# Designing a nanobody against a chitinase: a residue-by-residue walk

Our target is a chitinase from Actinomycetes, and the chain shown may be only one of its domains.

Target sequence: ADALAAAYGKVVDAYRLTKVDFDVEGGALPNTAANTRRAQAIAKLQRQHPGLDVSFTLPVMPEGLTQDGVTLLSDAKANGVKVDTVNVMAMDYGPAYSGDMGTCAEQAATATQAQVKSVFGLSDSAAWKAVAVTPVIGVNDVATEVFKVEDATRLVAFAKSKGLAWLSMWSAARDRQCPGGAKGSADATCSSIVQGDAAFSKAFDTLE

The binder is a nanobody, numbered sequentially along the chain shown.

Starting binder sequence: EVQLVESGGGLVQAGGSLRLSCVASGIKVSTAYLAWYRQPPGNERDWVATIGLTVAKNADSVKGRFTVSRDNAKNTLYLQMNSLEPEDTATYYCWDKFRKIWGQGTLVTVSS

Co-folded model of the target and the binder:
């Protein structure tokens, strides 16, 4: 824990960071020993850098964070971490979740808000302010999951209404139509849907 | 350590039924996102059915014939397969979505 805290501190000091995010997913998420070690290091880091905002980026389903994600947050609280934001990856739910991606993102945020409220003992309002959402724009890795520009507009309205911490997207590099137009599979450099240049960025920029 | 172990495969005549089991260890089936996939001979794995916390859904190709369920006390995921057709012949796999762990598979052969 001490060595890990020192490593984090070097990055924070070198770049004068006021915010840090910890993306924990896949096989790393259920690794409780590593998660506890990270939490202890973060708690030490926050004592050394008062006012440092900490966020976790975690996988989510429309029903909310997985049990591993909830356990990670509970452990962080138990180890004295002040968690400012939980950012949920509202994406790639799988073939059973072929519905409206905008609705799924709203459901995921709502379910996460309830989990965050419970874990951290927050008011409704404070719990909403602790939730952030990150969709994959356009065609997801699951080809039936398509996050459209109209879904972005709806998500922004939802975020304003609830007072979410922030929105982001995976990813700005994909915020363009593909050469040759729409296609049925995800692409690292375009959205695979018909859209204008930077259409998702323009929609998300209205969140002010 | 998380393990998923399938069983219940075998040879069955067209029109018959079979129930596959996936016994989990190291996780609780009640809170997991689990799925059945199948791999027909010489083909890629196809999604068959998923059971999450509030959702259970089947692929269109097996709708009305297959049912996914779980028994939390036995920590086991089931796939009930009815009205089997030769095109259902495949190795069936249990999969944990978030841990990305596959079982070893169980072979189902449907004879005409």
């Amino acid at each position: 824990a001490d060595a890990l805290a020192a490593a984090y501190g070097k990055v924070v000091d070198a770049y004068r960071l006021t915010k840090v995010d910890f993306d924990v997913e896949g096989g790393a998420l259920p690794n409780t020993a590593a998660n506890t070690r990270r939490a202890q290091a973060i708690a030490k880091l926050q004592r050394q850098h008062p006012g440092l905002d900490v966020s976790f980026t975690l996988p989510v389903m429309p029903e909310g964070l997985t049990q591993d994600g909830v356990t990670l947050l509970s452990d962080a609280k138990a180890n004295g971490v002040k968690v400012d934001t939980v950012n949920v990856m509202a994406m790639d739910y799988g073939p059973a979740y072929s519905g409206d991606m905008g609705t799924c993102a709203e459901q995921a945020a709502t379910a996460t808000q309830a989990q965050v409220k419970s874990v951290f003992g927050l008011s409704d309002s404070a719990a909403w302010k602790a939730v952030a959402v990150t969709p994959v724009i356009g065609v997801n890795d699951v080809a039936t999951e398509v996050f459209k520009v109209e879904d972005a507009t709806r998500l922004v309205a939802f975020a304003k209404s609830k007072g979410l911490a922030w929105l982001s997207m995976w990813s700005a590099a994909r915020d363009r139509q593909c050469p040759g137009g729409a296609k049925g599979s995800a692409d690292a450099t375009c959205s695979s849907i018909v859209q204008g240049d930077a259409a998702f960025s323009k929609a998300f920029d209205t969140l002010e | 350590e998380v393990q998923l172990v399938e069983s219940g495969g075998g040879l069955v005549q067209a029109g018959g039924s079979l129930r596959l089991s996936c016994v989990a260890s190291g996780i609780k089936v009640s809170t997991a996102y689990l799925a059945w996939y199948r791999q027909p001979p010489g083909n890629e794995r196809d999604w068959v059915a998923t059971i999450g916390l509030t959702v259970a859904k089947n692929a269109d190709s097996v709708k009305g014939r297959f049912t996914v369920s779980r028994d939390n006390a036995k920590n086991t995921l089931y796939l009930q397969m009815n009205s089997l057709e030769p095109e259902d012949t495949a190795t069936y796999y249990c999969w944990d979505k978030f841990r990305k762990i596959w079982g070893q598979g169980t072979l189902v052969t449907v004879s005409s």

Every structure here is a model, and every effect on binding is a computed interface score; nothing has been measured at the bench.

## 1. p.Phe98Val

We begin in CDR3 of the binder, with p.Phe98Val. This mutant scores above the starting design, so it becomes the running best.

Phe98 packs against the target's Pro59, Met61 and Thr66, and Val98 keeps all three contacts. Around it, the binder's Val2 now reaches Pro30, Tyr33 adds Thr66, and the backbone of Arg99 hydrogen-bonds to the backbone of Gly27. Lys97 lets go of Met61. My inference is that a smaller nonpolar side chain is enough for this patch.

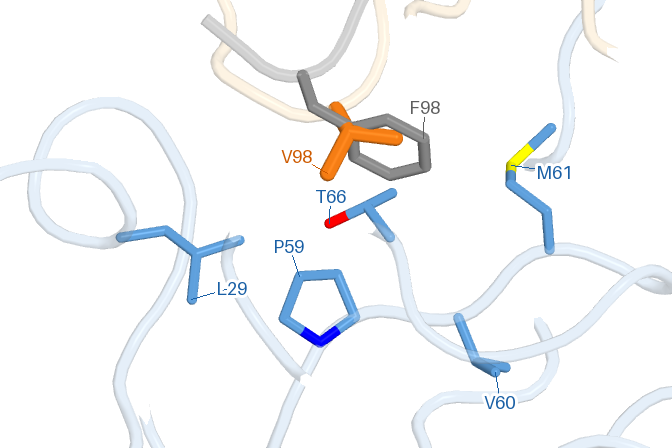
Close-up of p.Phe98Val, with the old side chain in gray, the new one in orange and target residues Leu29, Pro59, Val60, Met61 and Thr66 in blue. Dashes in these pictures mark polar contacts in a single prediction; the text follows the consensus of the predictions, so the two can differ.

## 2. p.Thr31Tyr + p.Tyr33Arg

Next come two substitutions in CDR1, p.Thr31Tyr and p.Tyr33Arg. Together they are computed to be highly unfavorable, and the running best stays as it was.

Before the change, Thr31 only grazes the target's Gln67. Tyr33 does much more: it packs on Met61, Glu63 and Thr66 and hydrogen-bonds to Glu63. For the double mutant, the model finds no placement we can trust, so there are no new contacts to read. Losing the aromatic ring at 33 may contribute, even though arginine's positive charge could in principle suit Glu63. The pair leaves the two effects unseparated.

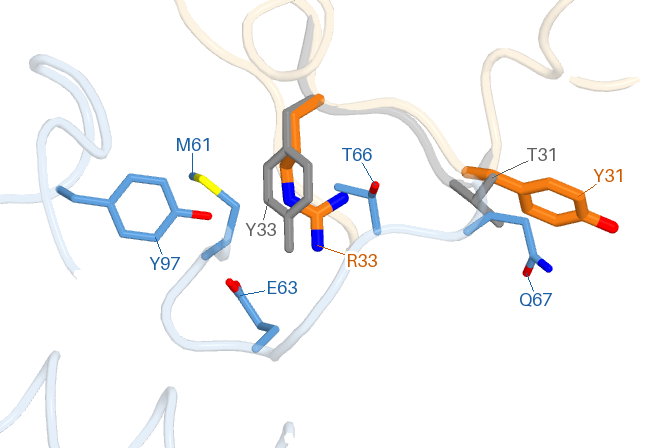
Close-up of p.Tyr33Arg and p.Thr31Tyr, laid onto the earlier design's pose, with target residues Met61, Glu63, Thr66, Gln67 and Tyr97.

## 3. p.Asn58Asp + p.Val98Phe

Now we pair p.Asn58Asp in CDR2 with p.Val98Phe in CDR3, the second of which restores the original phenylalanine. The mutant scores below the running best and is not carried forward.

Position 58 has no steady target contact with either residue. Phe98 still packs on Pro59, Met61 and Thr66, as Val98 does. The differences lie nearby: Val2 loses Pro30, and Tyr33 loses both its hydrogen bond to Glu63 and its packing on Thr66, while Lys97 regains Met61. The larger phenylalanine may disturb these neighbors, but any share belonging to Asp58 remains unknown.

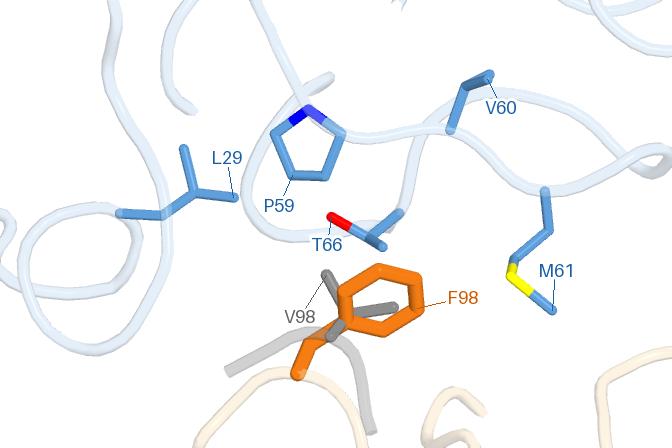
Close-up of p.Val98Phe, with target residues Leu29, Pro59, Val60, Met61 and Thr66.

## 4. p.Leu53Arg + p.Lys57Val

Both substitutions here are in CDR2: p.Leu53Arg and p.Lys57Val. By the score, the double mutant is far inferior to the running best, which we keep.

Leu53 packs on the target's Glu63, and Lys57 packs on Ala96. Once both are replaced, the predicted complex loses any dependable arrangement. An arginine near Glu63 is not an obvious charge mismatch, so charge at 53 offers no ready explanation. Valine at 57 is shorter than lysine and uncharged, which may matter, but this trial cannot tell us which change does the damage.

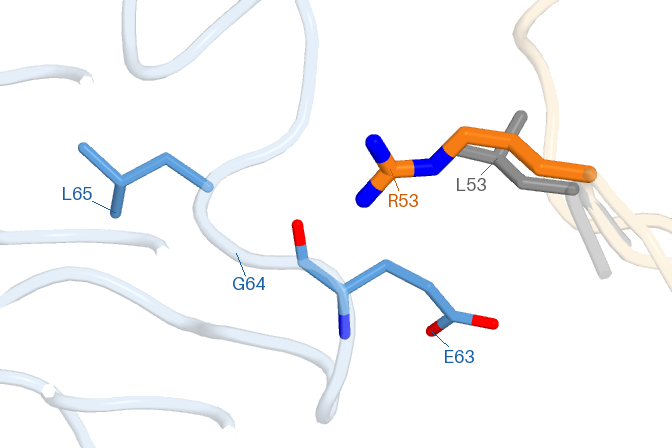
Close-up of p.Leu53Arg, laid onto the earlier design's pose, with target residues Glu63, Gly64 and Leu65.

## 5. p.Arg99Gln

Back in CDR3, a single substitution, p.Arg99Gln, is computed to be unfavorable. The running best does not change.

Arg99 forms a salt bridge with the target's Asp68, packs on Pro30, and makes a backbone-to-backbone hydrogen bond with Gly27. Gln99 keeps Pro30, adds packing on Gly26, and uses its side chain to hydrogen-bond to the backbone of Gly27. What it cannot supply is a positive charge for Asp68, and that is the likeliest reason for the drop. Elsewhere, Tyr33 loses its hydrogen bond to Glu63, Leu53 loses Glu63 and Val98 loses Met61, while Lys97 gains Met61.

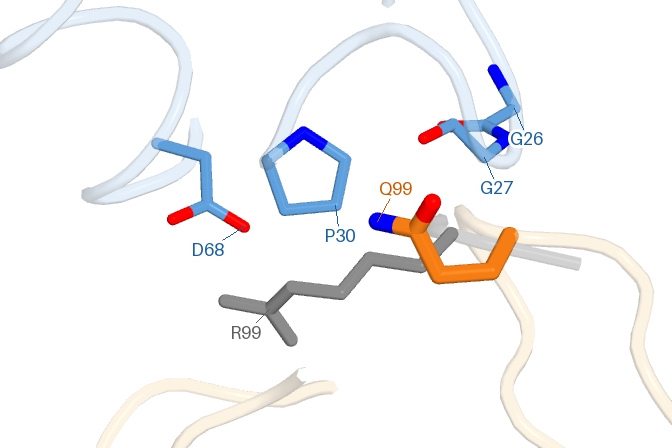
Close-up of p.Arg99Gln, with target residues Gly26, Gly27, Pro30 and Asp68.

## 6. p.Leu53Phe + p.Arg99Pro

Here p.Leu53Phe in CDR2 joins p.Arg99Pro in CDR3. The mutant scores far below the running best, and we set it aside.

Leu53 starts out packed on Glu63, while Arg99 holds Asp68, Pro30 and the backbone of Gly27. With both replaced, no reliable binding arrangement emerges. Proline has no charge to offer Asp68, a plausible part of the problem. Phe53 may also contribute; nothing here isolates it.

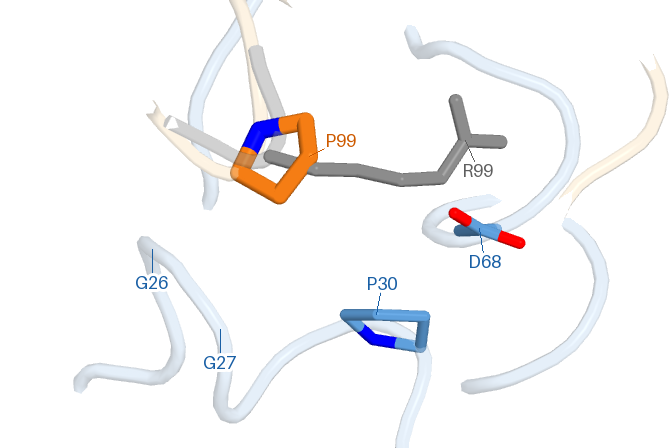
Close-up of p.Arg99Pro, with target residues Gly26, Gly27, Pro30 and Asp68.

## 7. p.Lys57Leu + p.Arg99Phe

This mutant combines p.Lys57Leu in CDR2 with p.Arg99Phe in CDR3. It is computed to be strongly unfavorable, leaving the running best in place.

Two positively charged residues become nonpolar ones. Lys57 had packed on Ala96, and Arg99 had paired with Asp68 while resting on Pro30. The model no longer commits to an interface, so the fate of those contacts is unclear. Phenylalanine could in principle pack on Pro30, but it cannot replace the salt bridge. Again, the two substitutions share the result.

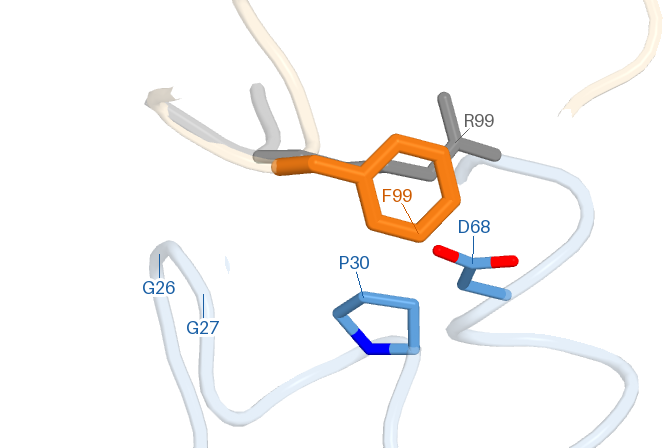
Close-up of p.Arg99Phe, laid onto the earlier design's pose, with target residues Gly26, Gly27, Pro30 and Asp68.

## 8. p.Tyr33Phe

What does the hydroxyl of Tyr33 contribute? The substitution p.Tyr33Phe removes it from this CDR1 residue, and the mutant is inferior by the score. We keep the running best.

Phe33 still packs on the target's Met61, Glu63 and Thr66, and even adds Tyr97. The hydrogen bond to Glu63, however, is gone. Since the ring's packing survives, the missing polar group is a reasonable explanation. Two side effects accompany it: Lys97 gains Met61, and Lys100 loses Gly26.

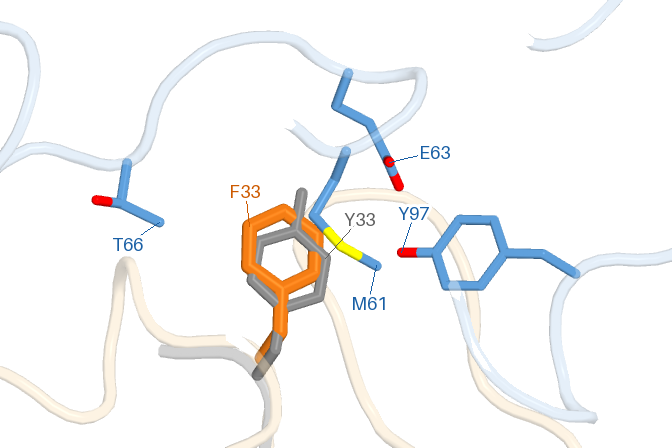
Close-up of p.Tyr33Phe, with target residues Met61, Glu63, Thr66 and Tyr97.

## 9. p.Leu53Ile

In CDR2, p.Leu53Ile scores level with the running best, so the existing design is retained.

Leu53 packs on the target's Glu63, and so does Ile53. The two side chains are similar in size and equally nonpolar, which fits the lack of any real difference.

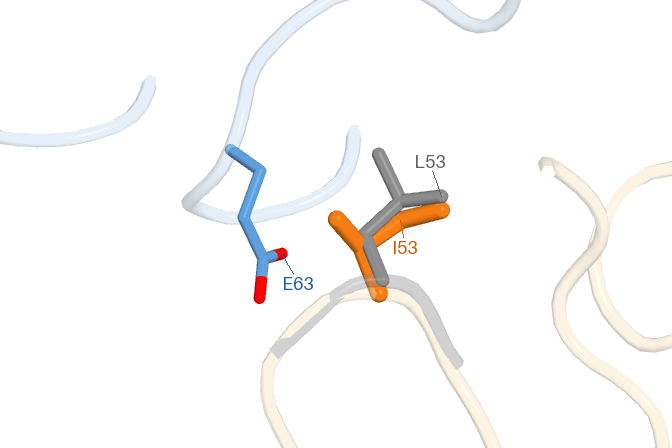
Close-up of p.Leu53Ile, with target residue Glu63.

## 10. p.Val55Asn

Two positions along CDR2, p.Val55Asn scores below the running best and goes no further.

Val55 packs on the target's Tyr97; Asn55 makes no steady contact at all. Neighboring Thr54 also loses its hydrogen bond and its packing on Glu63. A polar asparagine is probably a poorer partner than valine for the aromatic face of Tyr97, though the loss at Thr54 may weigh just as much.

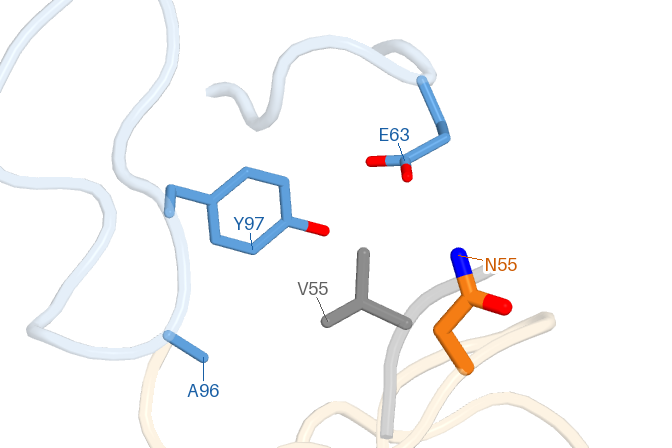
Close-up of p.Val55Asn, with target residues Glu63, Ala96 and Tyr97.

## 11. p.Thr54Met

Now we change that neighbor directly. The substitution p.Thr54Met is computed to be unfavorable, and the running best stands.

Thr54 both packs on and hydrogen-bonds to the target's Glu63. Met54 keeps the packing but loses the hydrogen bond. Methionine brings more bulk without threonine's hydroxyl, so the lost polar contact likely explains the result.

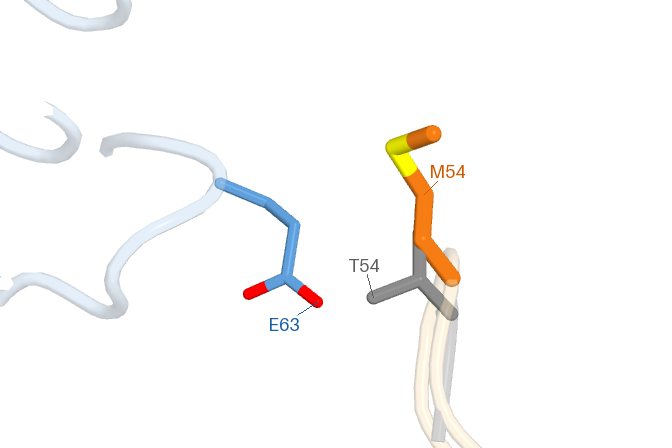
Close-up of p.Thr54Met, with target residue Glu63.

## 12. p.Lys57Leu

We have met p.Lys57Leu before, in company; here it stands alone in CDR2. The mutant scores far below the running best, which remains our template.

Lys57 packs on the target's Ala96. With Leu57, the model cannot place the binder with confidence. Leucine could still offer nonpolar packing, so the loss of lysine's charge and length is a tempting explanation, but the packing contact alone does not account for so large a fall. This substitution is damaging without any help from position 99.

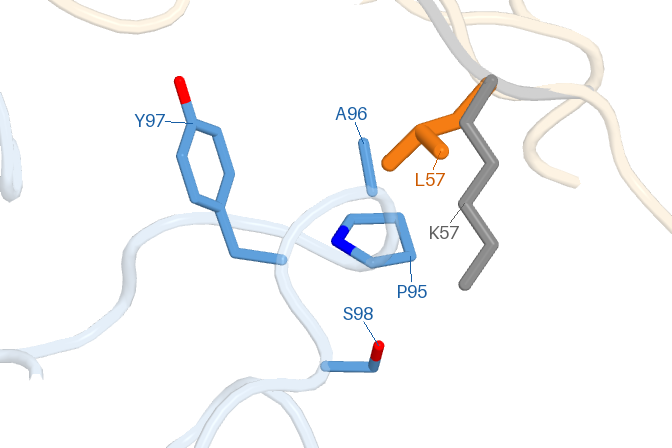
Close-up of p.Lys57Leu, laid onto the earlier design's pose, with target residues Pro95, Ala96, Tyr97 and Ser98.

## 13. p.Thr31Asp

Returning to CDR1, p.Thr31Asp is computed to be favorable. This mutant becomes the running best, carrying Asp31 alongside Val98.

Thr31 makes only marginal contact with the target's Gln67, whereas Asp31 packs on it properly. A charged, polar side chain is a sensible companion for the polar Gln67, and that may be where the gain comes from.

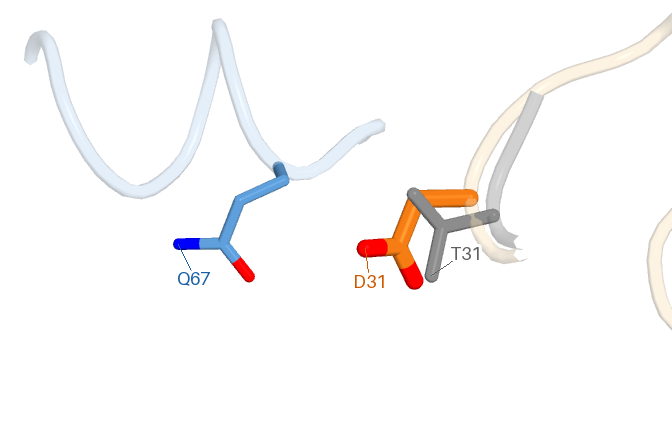
Close-up of p.Thr31Asp, with target residue Gln67.

## 14. p.Lys57Ser + p.Arg99Thr

This pair, p.Lys57Ser in CDR2 and p.Arg99Thr in CDR3, is far inferior by the score. The running best is unchanged.

In the current design Lys57 packs on Ala96 and hydrogen-bonds to Ser98, while Arg99 keeps its salt bridge with Asp68, its packing on Pro30 and its backbone link to Gly27. Serine and threonine are small, polar and uncharged, and the double mutant yields no trustworthy interface. Losing two positive charges may be too much, though the individual shares are not resolved.

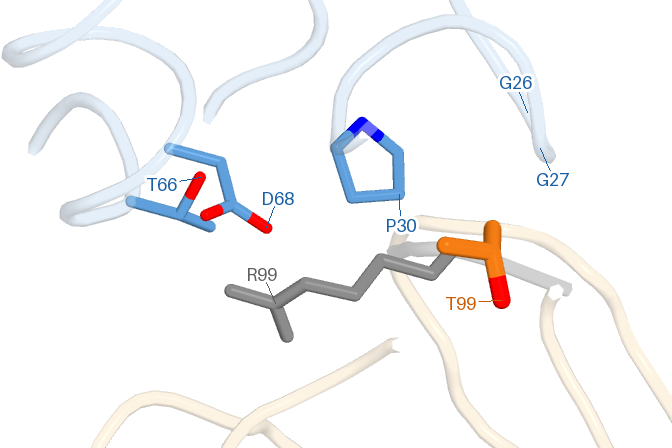
Close-up of p.Arg99Thr, with target residues Gly26, Gly27, Pro30, Thr66 and Asp68.

## 15. p.Tyr33Trp + p.Lys97Thr

Here p.Tyr33Trp in CDR1 accompanies p.Lys97Thr in CDR3. The double mutant scores above the running best and replaces it.

Trp33 keeps the packing on Met61, Glu63, Thr66 and Tyr97, but its hydrogen bond goes to Tyr97 instead of Glu63. Thr97 gives up lysine's hydrogen bond to the backbone of Asp92, keeps Tyr93 and packs on Met61. Nearby, Asp31 gains a hydrogen bond to the backbone of Asp68; Arg99 gains Gly26 but loses its backbone link to Gly27. Tryptophan's broad aromatic surface plausibly suits this site, yet the gain belongs to the pair.

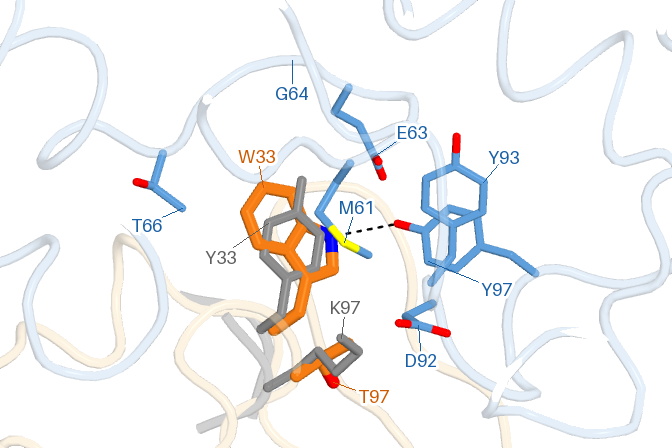
Close-up of p.Tyr33Trp and p.Lys97Thr, with target residues Met61, Glu63, Gly64, Thr66, Asp92, Tyr93 and Tyr97.

## The best design

The last mutant is the overall best. It combines p.Thr31Asp, p.Tyr33Trp, p.Lys97Thr and p.Phe98Val, and scores far above the starting design, with a confidently modelled interface.

Final binder sequence: EVQLVESGGGLVQAGGSLRLSCVASGIKVSDAWLAWYRQPPGNERDWVATIGLTVAKNADSVKGRFTVSRDNAKNTLYLQMNSLEPEDTATYYCWDTVRKIWGQGTLVTVSS

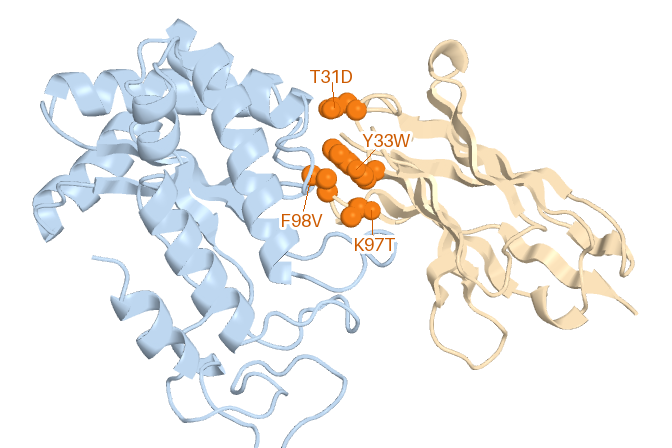
The whole final complex, with the target in pale blue, the binder in pale orange and the side chains that differ from the start as orange spheres.

## What this target wants from a binder

The predictions favor an aromatic residue at binder position 33, over Met61, Glu63, Thr66 and Tyr97, with a polar group able to hydrogen-bond. Phenylalanine falls short of tyrosine; tryptophan looks promising, though it was tested only alongside Thr97.

At 98, they favor compact, nonpolar valine against Pro59, Met61 and Thr66. At 99, keep arginine for Asp68: glutamine alone is worse, and the other replacements failed only in combinations. At 57, keep lysine near Ala96 and Ser98; leucine alone is strongly disfavored.

Position 54 favors threonine, which hydrogen-bonds to Glu63, and 55 favors valine against Tyr97. Position 53 tolerates leucine or isoleucine. At 31, aspartate is favored beside Gln67, with one caution: it also sits near the like-charged Asp68.

Above all, the predictions advise against giving up the positive charges at 57 and 99, or trading away polar contacts with Glu63 without a replacement.